# Fitting a helical minibinder to a HEPN domain

A helical surface that mixes nonpolar and charged side chains poses a chemical trade-off. Covering its nonpolar groups releases water, but covering a charge is costly unless a partner replaces the water it loses. The target here was a HEPN domain-containing protein from Candidatus Gottesmanbacteria bacterium, possibly a single domain of the full protein, and the binder was a 94-residue minibinder.

Target sequence: MNTYIALSSLAMDLDRVSIGLYRKSYKMADRFAEEALKRRREIDGKKVKPYIVKLLGDMERSLKSADNDRKAEDTLMYSTLFQNAALAIK

Starting binder sequence: DPALSGKLGSPRRQIKATIKAIKKTSERRREARERGADEEVLERIEEELEDLRDDLNELMRYFKGVAELLGPEAEEAYEELKEEADEALELIDE

Predicted structure:
Amino acid sequence: MNTYIALSSLAMDLDRVSIGLYRKSYKMADRFAEEALKRRREIDGKKVKPYIVKLLGDMERSLKSADNDRKAEDTLMYSTLFQNAALAIK
Amino acid sequence: DPALSGKLGSPRRQIKATIKAIKKTSERRREARERGADEEVLERIEEELEDLRDDLNELMRYFKGVAELLGPEAEEAYEELKEEADEALELIDE
């Protein structure tokens, strides 16, 4: 299922952003943030709950933030919530 | 501890935002009831509140899971937040 794959891939990218930020590996974090934004564009908002659409927007804003400490917190949370959303679609 | 604060900050902010949305949507429901809005309008507002209930419950579960890993101070923060969340959930049932 395309939406399941897209949400699962997004969750994995965001996990890598969080890991990169906590390790201060900013090139790694930036690379996976770019992949997350690409994956976000592949998710059809009509195929997920409105709450997930809201979280996707919040996640995009967080990835564009210069506040790396908050971004690391945010991406860890979003990774978990989007993985849960992917599993709920199956 | 900054590591402790960092793991709970994001879910706390989302929970607070969801509680605020519940309060605003509950007020919209009260106002619609007072003006005699038709059943279709009221049903849409009720659907919004049920979605917000599900969202808040998912966020509270996430917060609780992280708090249990972090220890007593984090568990106390969860209990305080739970009181606020429960009050918001009661508004949905009004």

Every structure and every change in binding described here was computed, and none was measured. Each mutant was made from, and compared with, the template, meaning the top-ranked design at that point. The first template was the starting binder, which could not be placed reliably on the target.

## 1. P11W

The P11W mutant ranked worse. The edit replaced a compact proline in the binder's first helix with a bulky indole ring. Neither version had a dependable binding geometry, so no contact could explain the decline, and proline was kept.

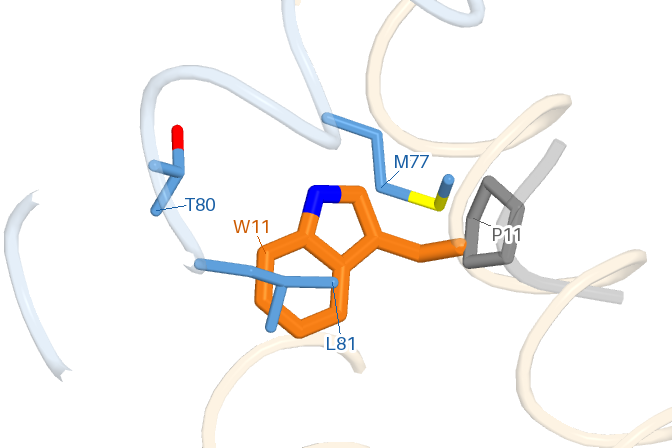
P11W near target M77, T80 and L81, with the old side chain gray, the new one orange and the target's residues blue. Only one of the repeated predictions is pictured each time, with dashes for its possible hydrogen bonds; the description keeps to bonds found in a majority of the models.

## 2. D1S and G6S

With D1S and G6S, predicted binding was essentially unchanged. One edit removed an acidic side chain from the binder's N-terminal loop, and the other added a small hydroxyl-bearing one to helix 1. The binder's placement remained uncertain, and neither serine was retained.

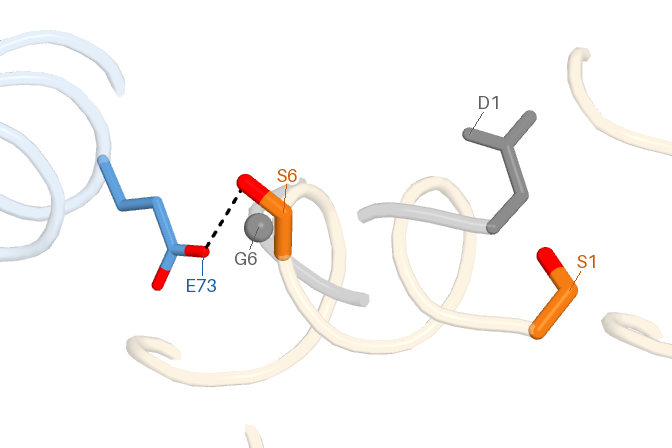
G6S and D1S, shown with target E73.

## 3. D54E, D55V and E90A

The combination of D54E, D55V and E90A ranked better. The binder now settled into a defined position, with E54 and V55 of helix 2 both lying against target Y51. A90, in helix 3, made no consistent contact with the target.

Valine plausibly offered the aromatic ring a better neighbor than a charged aspartate had, while glutamate's extra methylene could lie along the ring and leave the carboxylate exposed. The individual contributions were not separated. All three edits entered the new template.

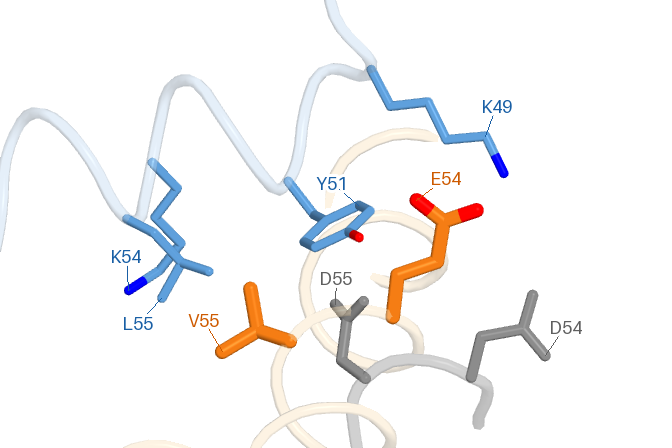
D55V and D54E beside target K49, Y51, K54 and L55.

## 4. G9F, Q14M and D51E

G9F, Q14M and D51E together were predicted to be tolerated, with no real gain. In helix 1, G9 had only grazed target E73, and the much larger F9 still only brushed R70 and E73. M14 traded the glutamine's hydrogen bond to target Y78 for nonpolar contact with M77 and Y78. In helix 2, E51 rested against target P50, where D51 had skimmed P50 and Y51.

Elsewhere, binder E54 gained a salt bridge to target K49, and binder R13 lost one to E73. Gains and losses may have cancelled. The template stayed as it was.

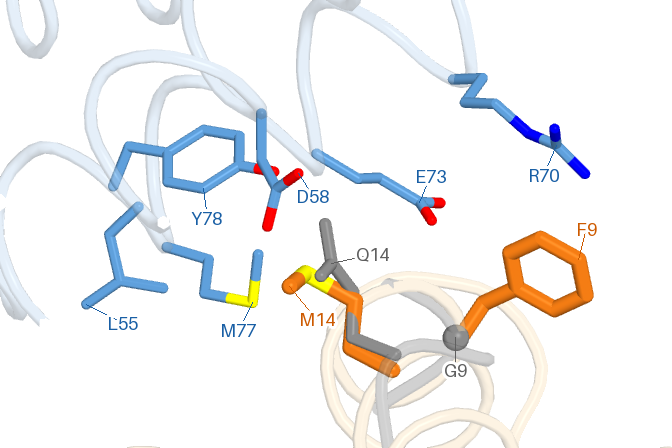
Q14M and G9F, drawn with target L55, D58, R70, E73, M77 and Y78.

## 5. G6S

On its own, G6S left the ranking about level. Glycine and serine each made only glancing contact with target E73, suggesting that this helix 1 position lay at the fringe of the interface. The edit was not kept.

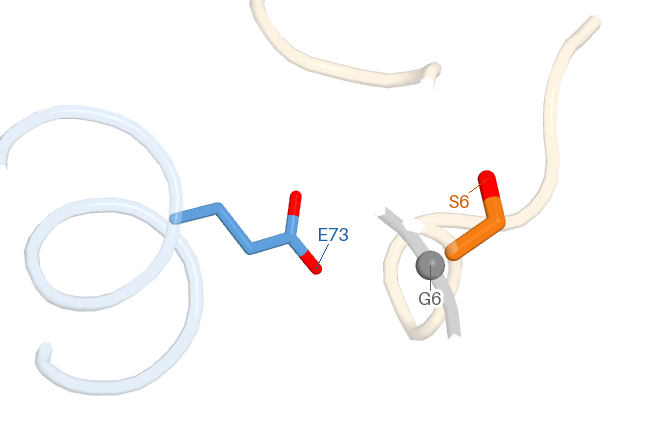
G6S next to target E73.

## 6. E58V and Y62R

The E58V and Y62R pair was strongly disfavored by the calculation, and the binder lost its defined placement. Both positions were in helix 2. In the template, E58 had leaned on target Y51, while Y62 had covered M77, T80 and L81.

That largely nonpolar patch probably suited an aromatic ring better than a charged guanidinium, and a short, branched valine may not have reproduced the glutamate's contact. Either edit could have caused the loss, and both were dropped.

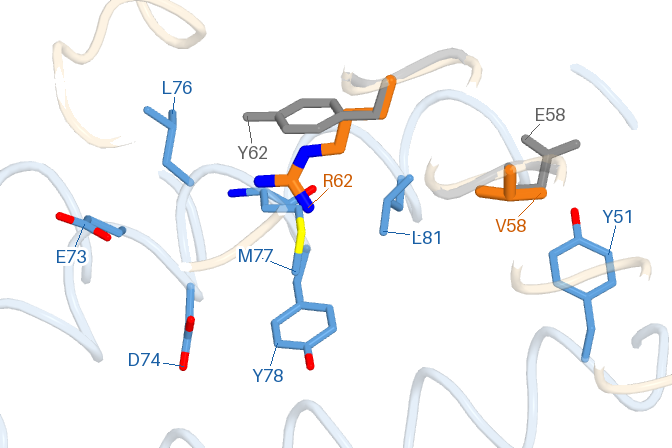
Y62R and E58V laid onto the template's pose, with target Y51, E73, D74, L76, M77, Y78 and L81.

## 7. P11V and E54D

Predicted binding was sharply reduced by P11V with E54D. Binder P11 had sat against target M77, and E54 against Y51, but the mutant had no trustworthy docked arrangement.

Aspartate kept the charge at position 54 while shortening its reach, and valine removed the ring that constrained the backbone at position 11. Both changes look chemically mild, yet at least one evidently mattered. Neither was adopted.

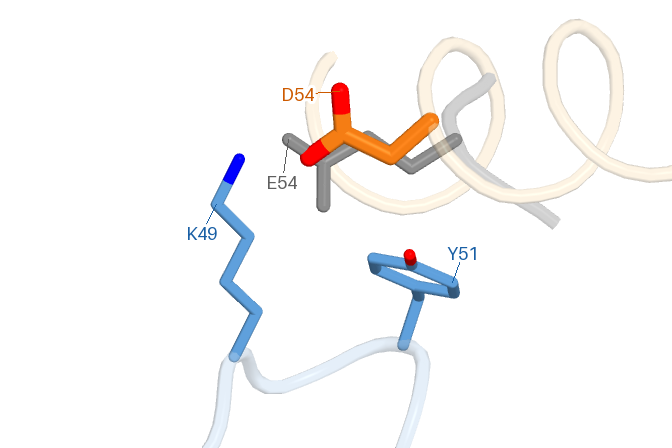
E54D beside target K49 and Y51.

## 8. D51A

The single edit D51A ranked far better. The helix 2 aspartate had made only marginal contact with target P50 and Y51, whereas alanine nestled against P50 and K54. Binder V55 also gained contact with target L55.

Aspartate is costly to strip of water and is a poor helix former. A methyl group probably eased both problems and let helix 2 seat more snugly. Although a lysine was nearby, the calculation preferred this small neutral residue to the acid. A51 was carried into the template.

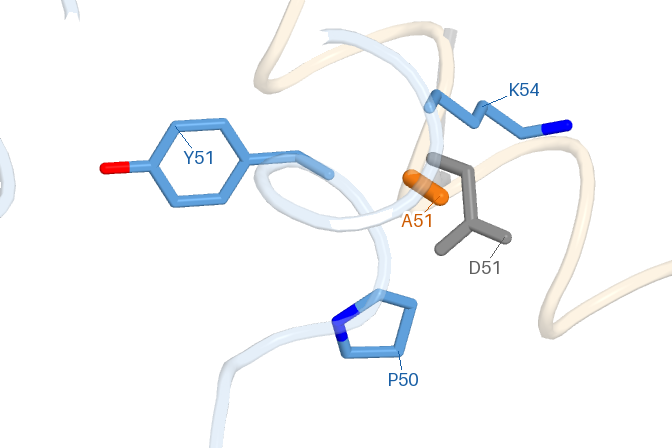
D51A among target P50, Y51 and K54.

## 9. G6S

Repeated on the template carrying A51, G6S was again neutral in the calculation. Serine, like glycine, scarcely reached target E73, so its hydroxyl apparently found nothing useful to do. Glycine stayed.

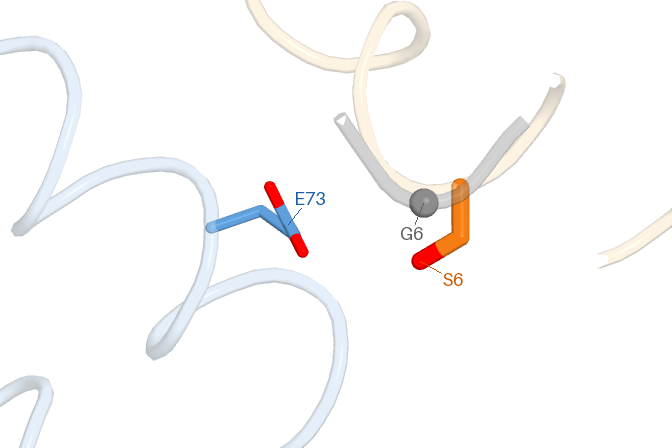
G6S and the neighboring target residue E73.

## 10. Q14D, E54G and Y62A

With Q14D, E54G and Y62A, the modelled interface deteriorated severely, and the binder could no longer be positioned with confidence. In the template, Q14 had hydrogen-bonded to target Y78, E54 had lain against Y51, and Y62 had contacted M77 and T80.

Glycine and alanine removed most of the contact surface at two helix 2 positions, while aspartate put a shorter, charged group in place of the helix 1 amide. The damage could not be assigned to any one edit, and the template was retained.

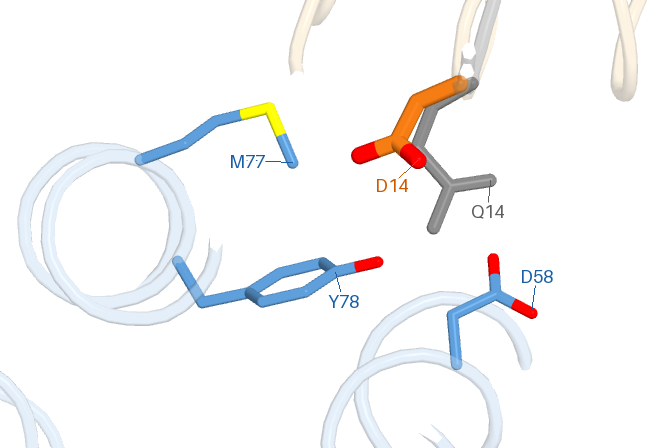
Q14D superimposed on the template's pose, with target D58, M77 and Y78.

## 11. P11L and E54Y

P11L combined with E54Y ranked far worse. The template's contacts from P11 to target M77 and from E54 to Y51 gave way to an unresolved binding geometry.

Leucine beside methionine and tyrosine beside tyrosine might seem natural matches, but larger side chains also need room. Crowding or the loss of the acid could have been responsible, though no contacts were available to confirm either. Both edits were discarded.

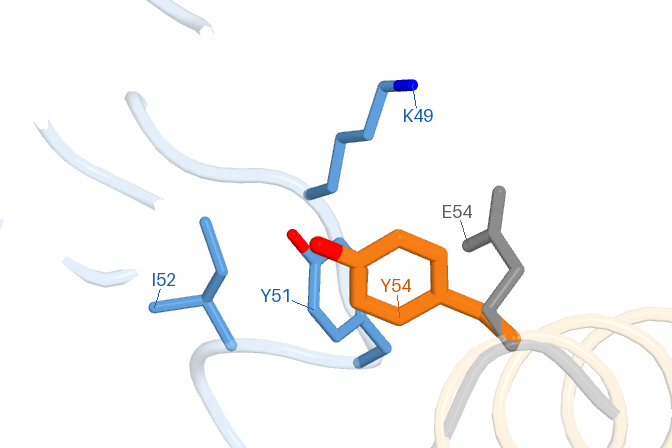
E54Y overlaid on the template's pose, with target K49, Y51 and I52.

## 12. Q14P

Q14P was predicted to be damaging, although the binder stayed docked. Proline touched target M77 but gave up the glutamine's hydrogen bond to Y78. A turn earlier in helix 1, binder S10 lost its hydrogen bond to the backbone of target D74, along with its packing against D74 and M77.

Methionine had also given up the Y78 bond in mutant 4 without a net penalty, albeit alongside other edits. Proline's lack of a backbone NH, and a resulting distortion of the helix, was therefore the likelier cause. Q14 was kept.

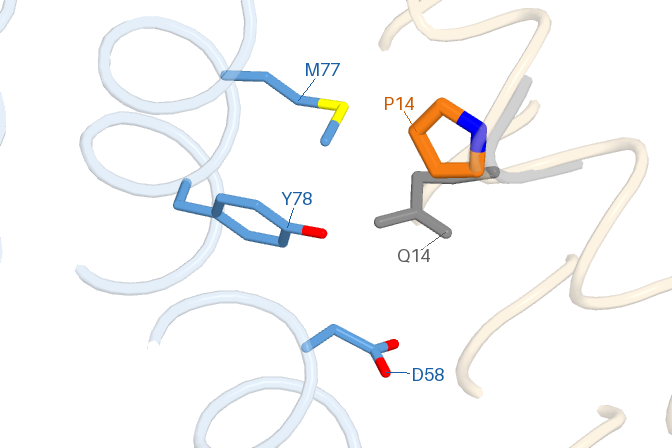
Q14P near target D58, M77 and Y78.

## 13. E58R

E58R alone greatly reduced predicted binding. Glutamate had rested against target Y51, and with arginine no reliable complex emerged.

This mutant isolated position 58 as sensitive. Arginine can interact well with aromatic rings, but here its length or its positive charge, near a stretch of target that includes K49 and K54, may have been unsuitable. The template kept E58.

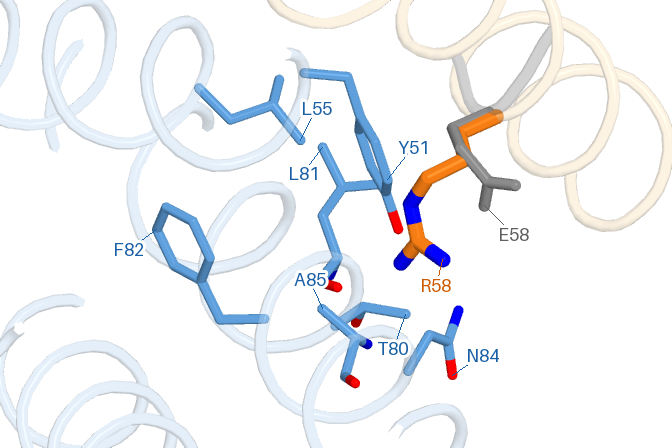
E58R placed on the template's pose, with target Y51, L55, T80, L81, F82, N84 and A85.

## 14. A51W and E58N

The calculation heavily disfavored A51W with E58N, leaving the binder's position undefined. A51 had fitted against target P50 and K54, a space that may have been too tight for tryptophan. Asparagine shortened and neutralized the side chain that had met Y51. Either explanation was plausible, and neither edit was carried forward.

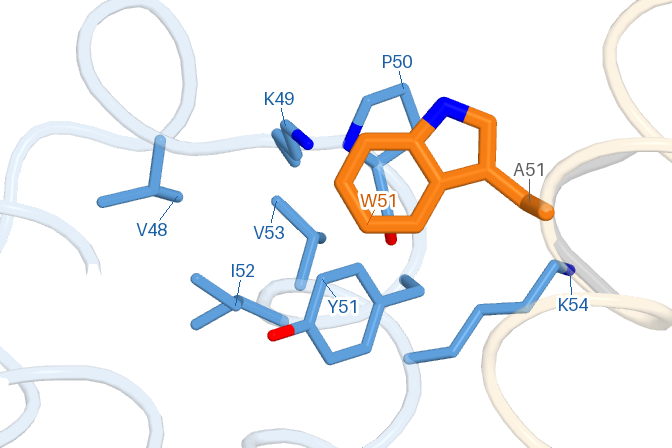
A51W laid onto the template's pose, with target V48, K49, P50, Y51, I52, V53 and K54.

## 15. S5K, E54F and E58T

The mutant carrying S5K, E54F and E58T ranked far below the template and had no credible docked position. S5, in the binder's N-terminal loop, had hardly touched target E73, whereas E54 and E58 had both lain against Y51.

Replacing the two glutamates was thus the more likely source of the loss, in line with the other mutants that altered them, although an effect of the lysine could not be excluded. None of the edits was kept.

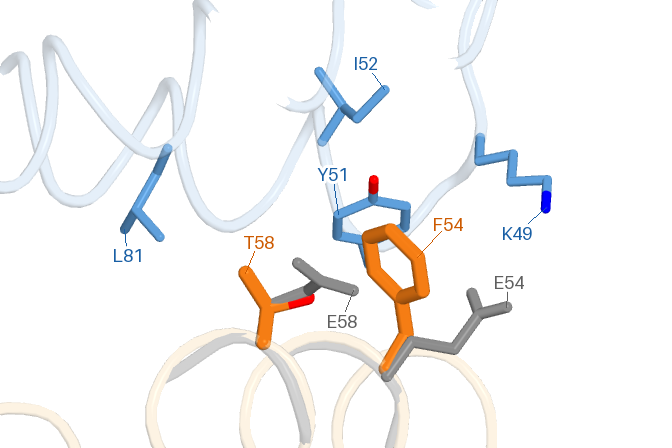
E54F and E58T mapped onto the template's pose, with target K49, Y51, I52 and L81.

## 16. G6P, V55A and L59E

G6P, V55A and L59E together were predicted to be highly damaging, and the defined interface disappeared. Binder G6 had been peripheral, near target E73, but V55 had contacted Y51, K54 and L55, and L59 had pressed against M77.

Alanine presumably left a gap in the nonpolar packing, while glutamate brought a charge up against methionine. Proline may also have disturbed helix 1. The template was left unchanged.

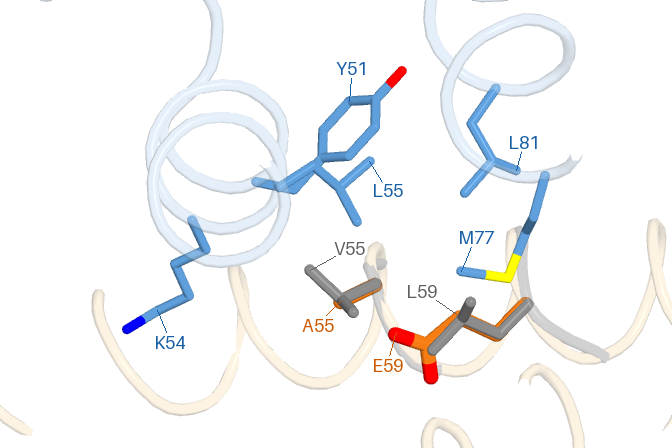
V55A and L59E set onto the template's pose, with target Y51, K54, L55, M77 and L81.

## 17. G9R and S10A

The modelled interface improved with G9R and S10A, both in helix 1. Where glycine had only skimmed target E73, R9 lay along it and formed a salt bridge. A10 kept the serine's packing against E73, D74 and M77 but gave up its hydrogen bonds to D74, including one to the backbone. Binder Y62 also picked up contact with target L81.

Arginine supplied a complementary charge that phenylalanine had lacked in mutant 4, and alanine may have steadied the helix. Their separate effects remained unknown, and both were kept.

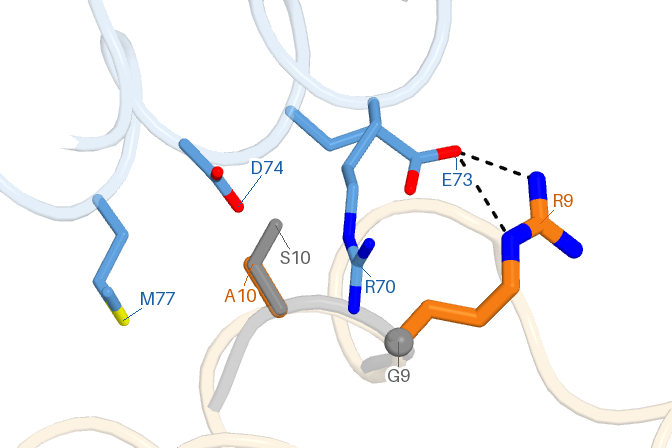
S10A and G9R beside target R70, E73, D74 and M77.

## The final design and what the target favors

Mutant 17 was the best design overall. It carried G9R, S10A, D51A, D54E, D55V and E90A, ranked far better than the starting binder, and had a confidently predicted interface.

Final binder sequence: DPALSGKLRAPRRQIKATIKAIKKTSERRREARERGADEEVLERIEEELEALREVLNELMRYFKGVAELLGPEAEEAYEELKEEADEALALIDE

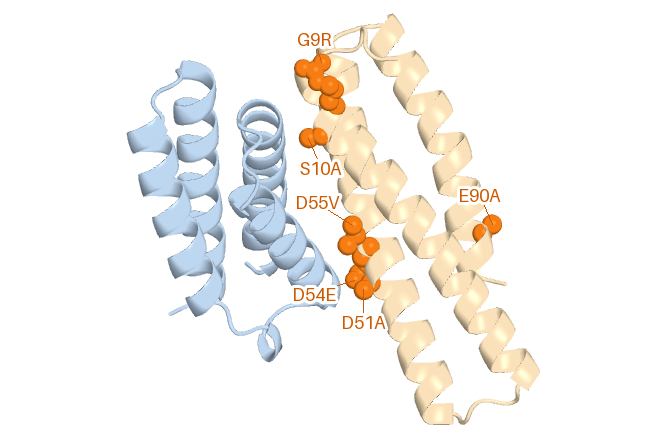
The whole final complex, with the target pale blue, the binder pale orange and the side chains that differ from the start as orange spheres.

The predictions favored a nonpolar center bordered by complementary charges. On binder helix 2, the clearest preference was for a small neutral residue at position 51, against target P50 and K54. V55 covered target Y51, K54 and L55, with L52 also meeting K54. Binder L59 and Y62, together with A10 and P11 from helix 1, gathered around target M77, and the Y62 ring extended to T80 and L81.

Along the border, the favored design had glutamates at binder positions 54 and 58 against target Y51, and salt bridges from E54 to K49 and from E48 to K54. On helix 1, arginines faced the target's acids, R9 pairing with E73 and R13 with D74, although R13 also lay close to the like-charged R70. Serine at position 6 made no appreciable difference.

Single edits argued against aspartate at binder position 51, proline at 14, arginine at 58 and, in the starting binder, tryptophan at 11. Combined edits suggested, less conclusively, that the calculation also disfavored replacing P11 or E54, adding bulk at 51, trimming V55 or Y62, and placing charges at 59 or 62 against the nonpolar surface around target M77.